Mutations in a minibinder designed against the protein-export chaperone SecB from Weissella confusa

Target sequence: MAVINFLDYQLTGLKYEKNYDFLEREDGNVGYEPVFNYSVSNTDYEKKLYEVKVSVGINATEFPFVVSVDLVAQFNFDSENPDDNFEDFLPNALAIVFPYLRSAVSQLSLMSNEYSALQFPTVNLYQLIQQNKNN

Starting binder sequence: SDDDIYIELLDYEEEDGFAYADYYVEYKGKPYRAVAYALEEDDYVVYMIALSENADEFPPPNSEIKMLNEKIPKGKAKSLEDVVAEFVRRQ

A model of the two together, with the target as the first chain:
């Protein structure tokens, strides 16, 4: 049995900035591709503590605003199987913090009092891990 | 087949070789939240379940998350809901 203890999280970066150069297209299409990044580190080998950093951002010239959020979460990992690594459960750790990341992005965009709340799809977690598969 | 478990799908996403589900579960009078992944590998489907007893939202800080990581041969693959139900019944 493996257990992840979700200890806490912090929003370490919050950015919203209107794109004054944005021109709405005639067809009404607004294209964006959110950019996600993550890193994981073992911060205390004896206590089995892990830190997961996640960021998301939109900085496209054809989008009405720039938004980015940085989040840091702390976990303890405990497993009866010595072959288990925290990194094997990284998708689950990201899924635990992702709602907080989405909520922050939605609140930032909504706080503009000009645009609807921005929501990212959950599936991007799997793609995030596949894209950044470098340890 | 004792009908003492209730499972409600709250969110679902899938792509080629990948499925994600978020479930609310009630079992023996207790509420659970289960986040489930199915990942298709060469010969297996890998199921990863994160289970917590905080059912109203995703787990808050100071939550204990019970994890399942299970490989099932493709010929015997189960639905995400069935894997979640089996994991919850073991609690």
């Amino acid at each position: 049995m493996a257990v992840i203890n979700f200890l806490d999280y912090q929003l370490t970066g919050l950015k919203y900035e209107k794109n004054y150069d944005f021109l709405e297209r005639e067809d009404g299409n607004v294209g964006y591709e959110p950019v996600f990044n993550y890193s994981v580190s073992n911060t205390d080998y004896e206590k089995k503590l892990y830190e997961v950093k996640v960021s998301v951002g939109i900085n496209a010239t054809e989008f009405p605003f720039v938004v980015s959020v940085d989040l840091v979460a702390q976990f303890n990992f405990d497993s009866e199987n010595p072959d288990d690594n925290f990194e094997d459960f990284l998708p689950n750790a990201l899924a635990i913090v992702f709602p907080y990341l989405r909520s922050a992005v939605s609140q930032l965009s909504l706080m503009s009092n000009e645009y609807s709340a921005l929501q990212f799809p959950t599936v991007n977690l799997y793609q995030l891990i596949q894209q950044n598969k470098n340890n | 087949s004792d009908d003492d478990i209730y499972i409600e799908l709250l969110d679902y996403e899938e792509e080629d070789g990948f499925a994600y589900a978020d479930y609310y579960v009630e079992y023996k009078g207790k509420p659970y939240r289960a986040v489930a992944y199915a990942l298709e590998e060469d010969d297996y489907v890998v199921y990863m379940i994160a289970l917590s007893e905080n059912a109203d939202e995703f787990p808050p800080p100071n939550s204990e998350i019970k994890m399942l990581n299970e490989k099932i041969p493709k010929g015997k693959a189960k639905s995400l809901e069935d894997v979640v139900a089996e994991f919850v019944r073991r609690q």

Every binding outcome comes from a prediction of the interface, and the structures too were computed rather than measured.

The first step combined the binder mutations L39Q, P60S and N62G, which were predicted to strengthen binding. Q39, on the third strand, kept the leucine's contact with target Y126, and its amide added a hydrogen bond to target N124. Loop position 60 stayed marginal, while G62 retained backbone pairing with target F6 but lost it with L7. Binder K66 also reached target M1. The new hydrogen bond may have helped, although no mutation was tested alone. This variant became the parent sequence.

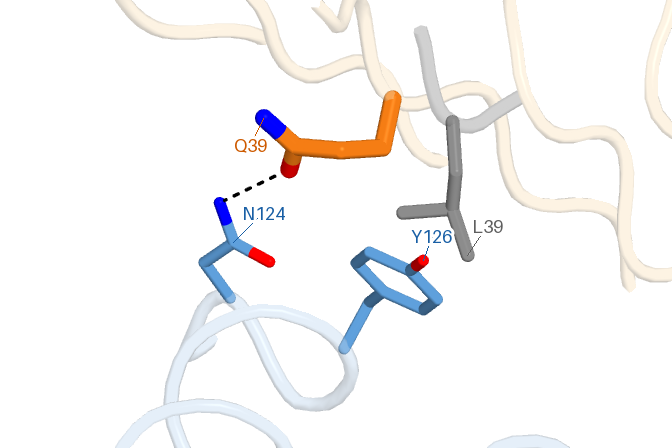
L39Q beside target N124 and Y126, with the old side chain in gray, the new one in orange and target residues in blue. Throughout, dashed lines are the polar contacts of just the one model drawn; the text counts only contacts that most of the models share.

In the second step, M48L scored level with the parent sequence and was not kept. On the fourth strand, methionine had lain against target P91 and Y126, whereas leucine touched P91 and N92. One hydrophobic side chain apparently served as well as the other.

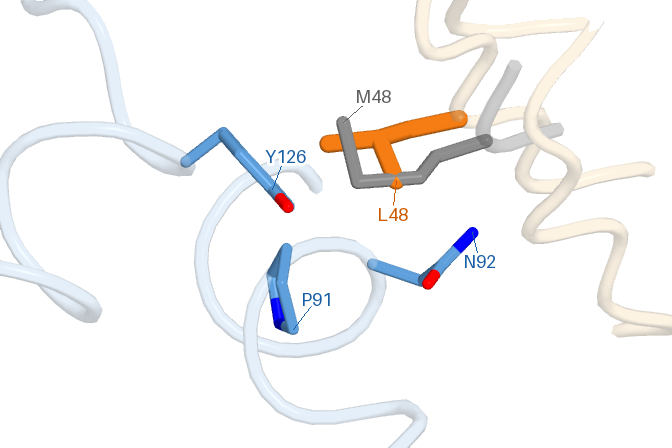
M48L with target P91, N92 and Y126.

The third step paired I49D with S63V and was predicted to be harmless. D49 hydrogen-bonded to target N92 through its backbone, and V63 preserved the serine's backbone pairing with target F6. Binder N69 gained a hydrogen bond to N92, while binder M67 lost contact with target A2. Both mutated positions bound through the main chain, which may explain their tolerance. The parent sequence was retained.

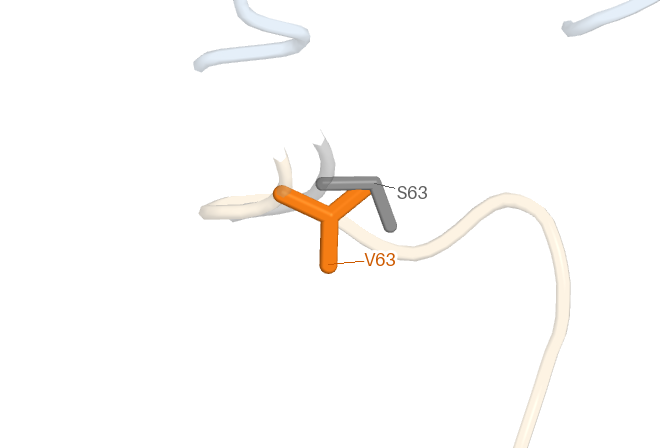
S63V, with no target residue near enough to be drawn.

With E41L, S60D and L68V in the fourth step, predicted binding was much weaker, and the set was discarded. L41 gained packing against target Y126, D60 remained at the fringe of target F6 and Y100, and V68 only grazed target F89. Elsewhere, binder F58 came away from target I96, and binder M67 from target A2. A charge beside aromatic rings may have been costly, but these modest contact changes did not clearly explain so large a drop.

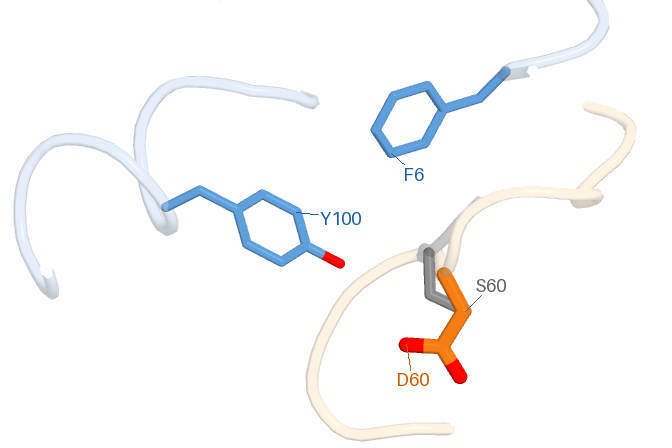
S60D near target F6 and Y100.

The fifth step, A50T with S60F and N69V, scored far below the parent sequence and was rejected. No reliable complex was predicted, so only the former contacts could be read. Binder A50 had rested on target I96, and binder N69 had packed against target F89 while hydrogen-bonding to the backbone of D88. Valine cannot make that side-chain bond, and the additions at 50 and 60 may have fitted poorly, but their effects could not be separated.

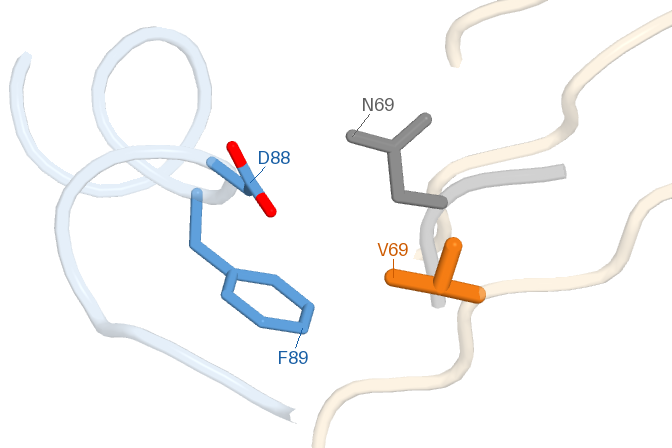
N69V with target D88 and F89.

F58I and P61I, tried in the sixth step, were predicted to weaken binding. In this binder loop, F58 had covered target I96, P99 and Y100, and P61 had sat against target F6, D8 and Y9. I58 kept only Y100, and I61 merely brushed F6 and L7. Both replacements were hydrophobic, which suggested that the shape of the rings mattered. Neither was kept.

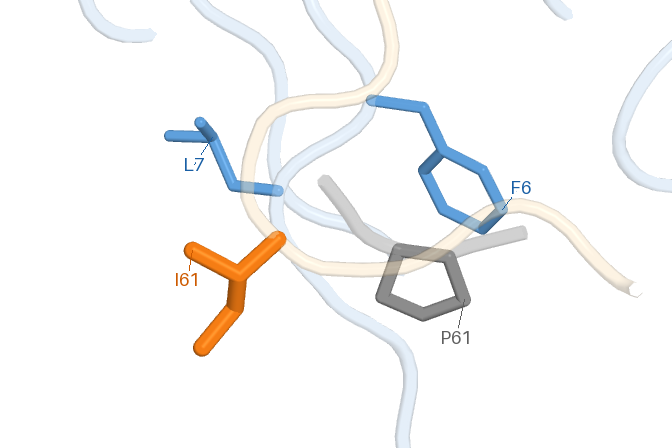
P61I near target F6 and L7, with the old binder laid onto the new pose.

For A50W and F58K in the seventh step, the predicted effect was strongly negative, and both were dropped. The variant had no dependable binding pose. Tryptophan probably needed more room than alanine had occupied against target I96, while lysine put a charge where an aromatic ring had met the largely hydrophobic surface of target I96, P99 and Y100. Either could have been responsible.

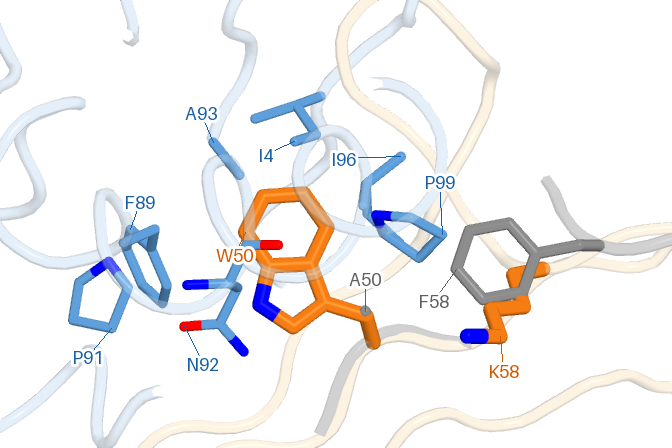
A50W and F58K laid onto the earlier design's pose, among target I4, F89, P91, N92, A93, I96 and P99.

The eighth step tested P61E alone, which was predicted to be harmful. Glutamate gave up the proline's packing on target F6 and Y9 and placed its negative charge close to target D8. Repulsion probably added to the lost packing, and removing proline may also have loosened the loop. P61 was retained.

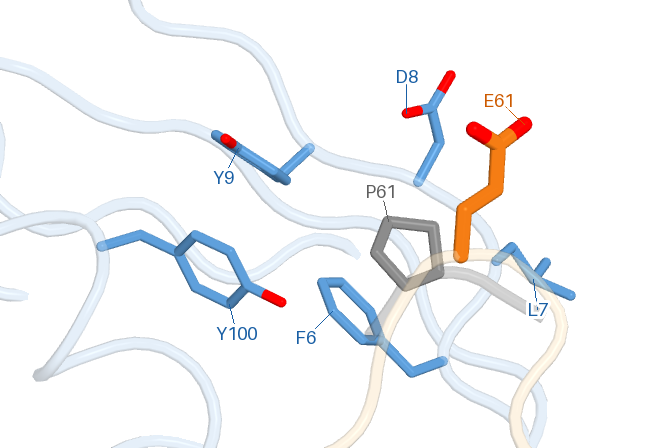
P61E with target F6, L7, D8, Y9 and Y100.

In the ninth step, A50N scored far above the parent sequence. Alanine had only packed on target I96, whereas asparagine lay against target N92 and hydrogen-bonded to both its backbone and its side chain. Around it, binder M48 reached target A95, M67 reached target F77, and the L68 backbone bonded to N92, although binder F58 lost I96. A compact amide, able to donate and accept hydrogen bonds, seemed to suit this polar spot in a way that threonine or tryptophan might not. The variant became the parent sequence.

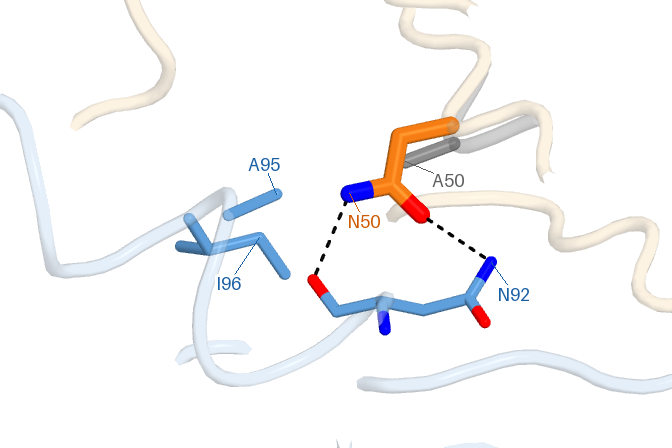
A50N with target N92, A95 and I96.

S60L and K66D, in the tenth step, were predicted to weaken binding greatly and were not adopted. No credible pose was obtained. Binder S60 had been at the margin of target F6 and Y100, and binder K66 had packed on target M1. Aspartate reversed the charge at 66 and shortened its side chain. Leucine at 60, like phenylalanine earlier, may have crowded the loop, although neither was tested alone.

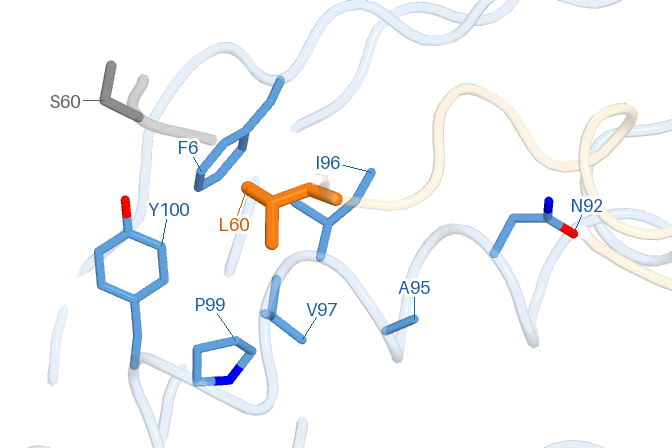
S60L laid onto the earlier design's pose, with target F6, N92, A95, I96, V97, P99 and Y100.

Predicted binding was weaker after the eleventh step, I65M with L68E, so the parent sequence stood. On the fifth strand, M65 preserved backbone pairing with target I4 and packing on I4 and I96. E68, however, lost the leucine's backbone hydrogen bond to target N92 and made no stable contact. That loss may have outweighed a new salt bridge from binder E13 to target R102 and a contact between binder E64 and target N5, though methionine could also have contributed.

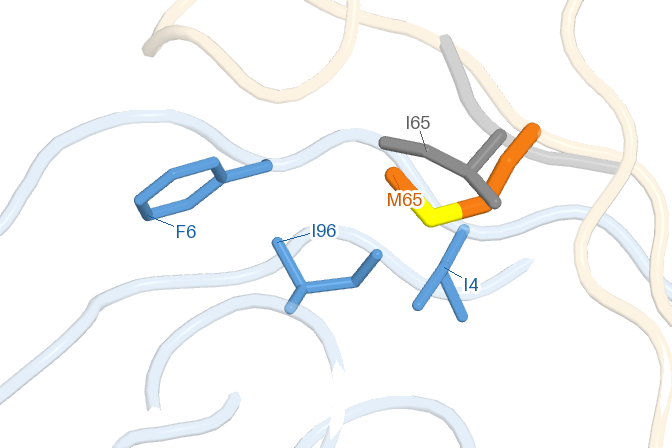
I65M with target I4, F6 and I96.

The twelfth step introduced Y37F and M48F, and the predicted effect was positive. Without the hydroxyl, binder residue 37 exchanged its contact with target T122 for A95 and L125. F48 kept target P91 and N92, gave up A95, and extended to L125 and I129. The phenyl rings plausibly covered the hydrophobic faces of these target helices more fully, though their individual shares were unknown. Both entered the parent sequence.

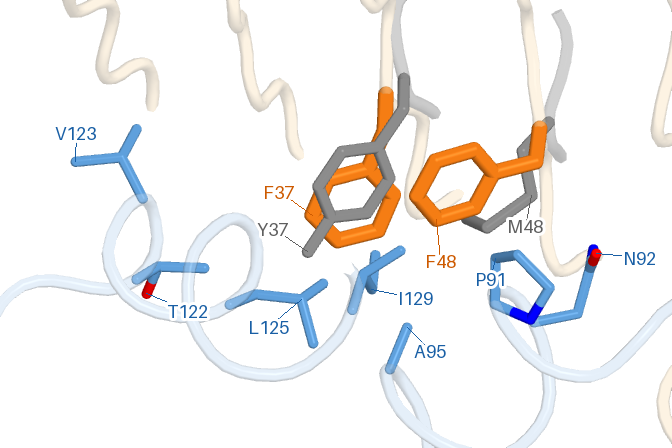
M48F and Y37F with target P91, N92, A95, T122, V123, L125 and I129.

Y20S and I65V, in the thirteenth step, left predicted binding essentially unchanged and were not carried forward. Serine lost the tyrosine's packing on target T122, while valine kept the isoleucine's contacts with target I4 and I96, including backbone pairing with I4. Binder F48 additionally touched target Y126. The Y20 contact thus appeared dispensable, and a smaller branched residue seemed adequate at 65.

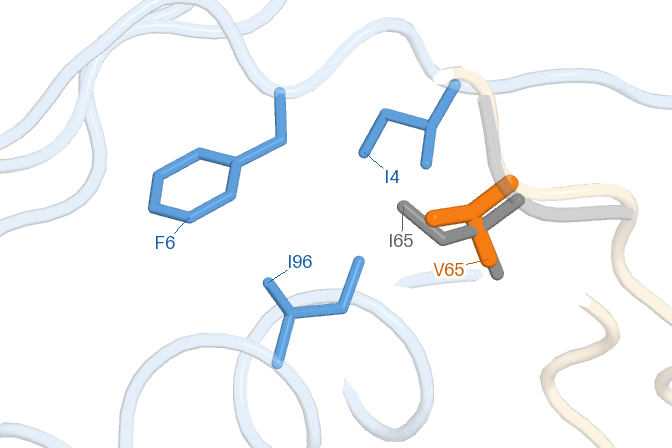
I65V with target I4, F6 and I96.

The fourteenth step, comprising E13T, S60G and K66R, scored about the same as the parent sequence, which was kept. Binder E13 had packed on target P121 and T122 and hydrogen-bonded to the backbone of T122 and V123, whereas the shorter threonine packed and bonded only with T122. G60 stayed peripheral, and R66 still lay on target M1. Binder N69 lost its bond to target N92, but new packing of binder V35, F37 and E41 on target I96, P91 and Y126, respectively, may have compensated.

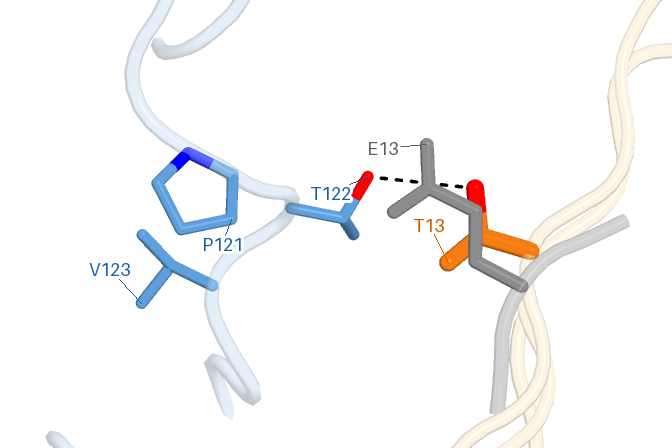
E13T with target P121, T122 and V123.

Q39H, G62A and E64W were predicted to be very harmful in the fifteenth step and were rejected. H39 still touched target Y126, but W64 lay on target F6 and I96, whereas glutamate had touched V3, and the binder shifted. Binder residues 62 and 63 lost their backbone pairing with F6, N50 lost its bond to the target N92 backbone, and P61 left target Y9. Gains elsewhere, including a salt bridge from binder D11 to target R102, did not make up the difference. The bulky tryptophan or the loss of glycine's flexibility may have disturbed the strand pairing.

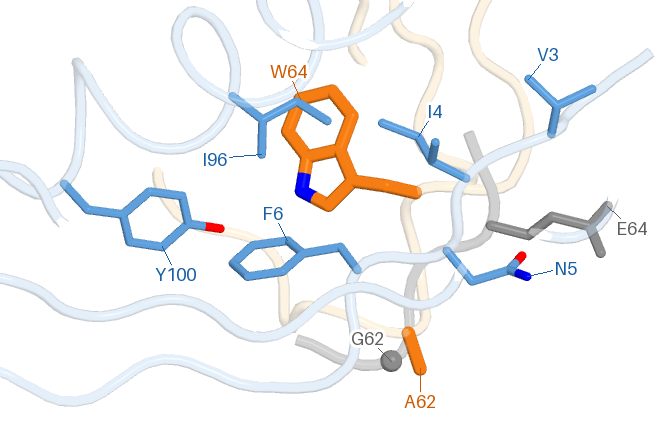
E64W and G62A with target V3, I4, N5, F6, I96 and Y100.

In the sixteenth step, the predicted effect of I49V was neutral, and it was not retained. The binder's backbone hydrogen bond to target N92 persisted, and binder E15 picked up a contact with target V123. As with aspartate earlier, the side chain at 49 seemed to matter little.

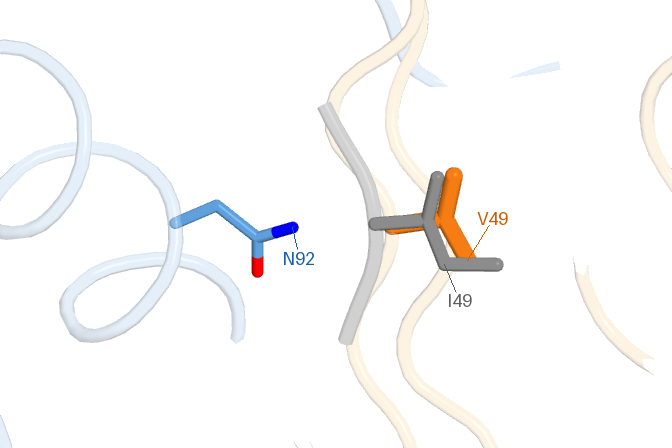
I49V beside target N92.

The seventeenth step, F18L, scored on a par with the parent sequence and did not replace it. On the second strand, phenylalanine had spanned target V123, L125 and Y126, whereas leucine touched only N124, and binder Y20 lost target T122. The contacts did not explain why this cost so little.

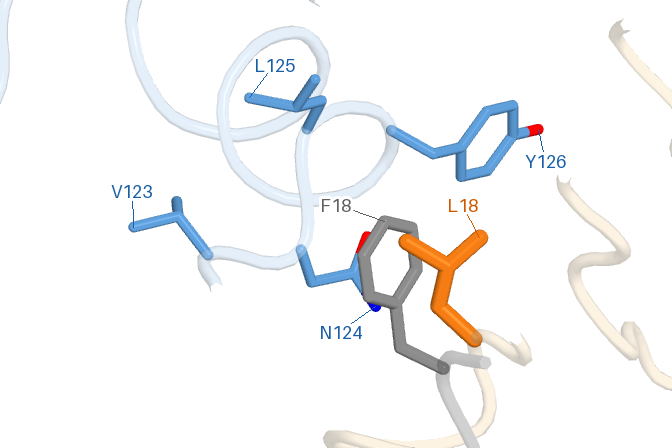
F18L with target V123, N124, L125 and Y126.

The best design was the parent sequence established in the twelfth step, carrying Y37F, L39Q, M48F, A50N, P60S and N62G. It scored far above the starting binder, and its interface was predicted with confidence.

Final binder sequence: SDDDIYIELLDYEEEDGFAYADYYVEYKGKPYRAVAFAQEEDDYVVYFINLSENADEFPSPGSEIKMLNEKIPKGKAKSLEDVVAEFVRRQ

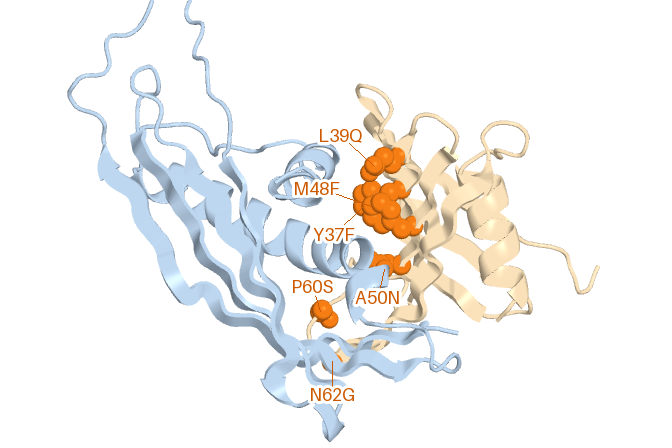
The final complex, with the target in pale blue, the binder in pale orange and side chains that differ from the start as orange spheres.

Taken together, the predictions favored a binder whose fifth strand paired with the target's N-terminal strand, through the backbones of binder G62, S63, I65 and M67 with target F6, I4 and A2. Hydrophobic side chains at 65 and 67 covered target I4, I96, F77 and F89. Target N92 called for polar partners, above all asparagine at binder position 50, supported by N69 and the backbones of 49 and 68. Phenylalanines at 37 and 48 were favored together against target P91, A95, L125 and I129, as were F58 against target P99 and Y100, and P61 against target F6, D8 and Y9. Binder positions 13, 18, 20, 49 and 63 tolerated the replacements tried.

The predictions argued against replacing P61, particularly with an acid beside target D8, and favored a small, uncharged serine or glycine at 60. Tryptophan at 50 or 64, loss of the ring at 58, valine at 69 and acids at 66 or 68 all appeared in variants with weaker predicted binding, although only alongside other mutations. New salt bridges to target R102 did not rescue predicted binding when hydrogen bonds to target N92 or F6 were lost.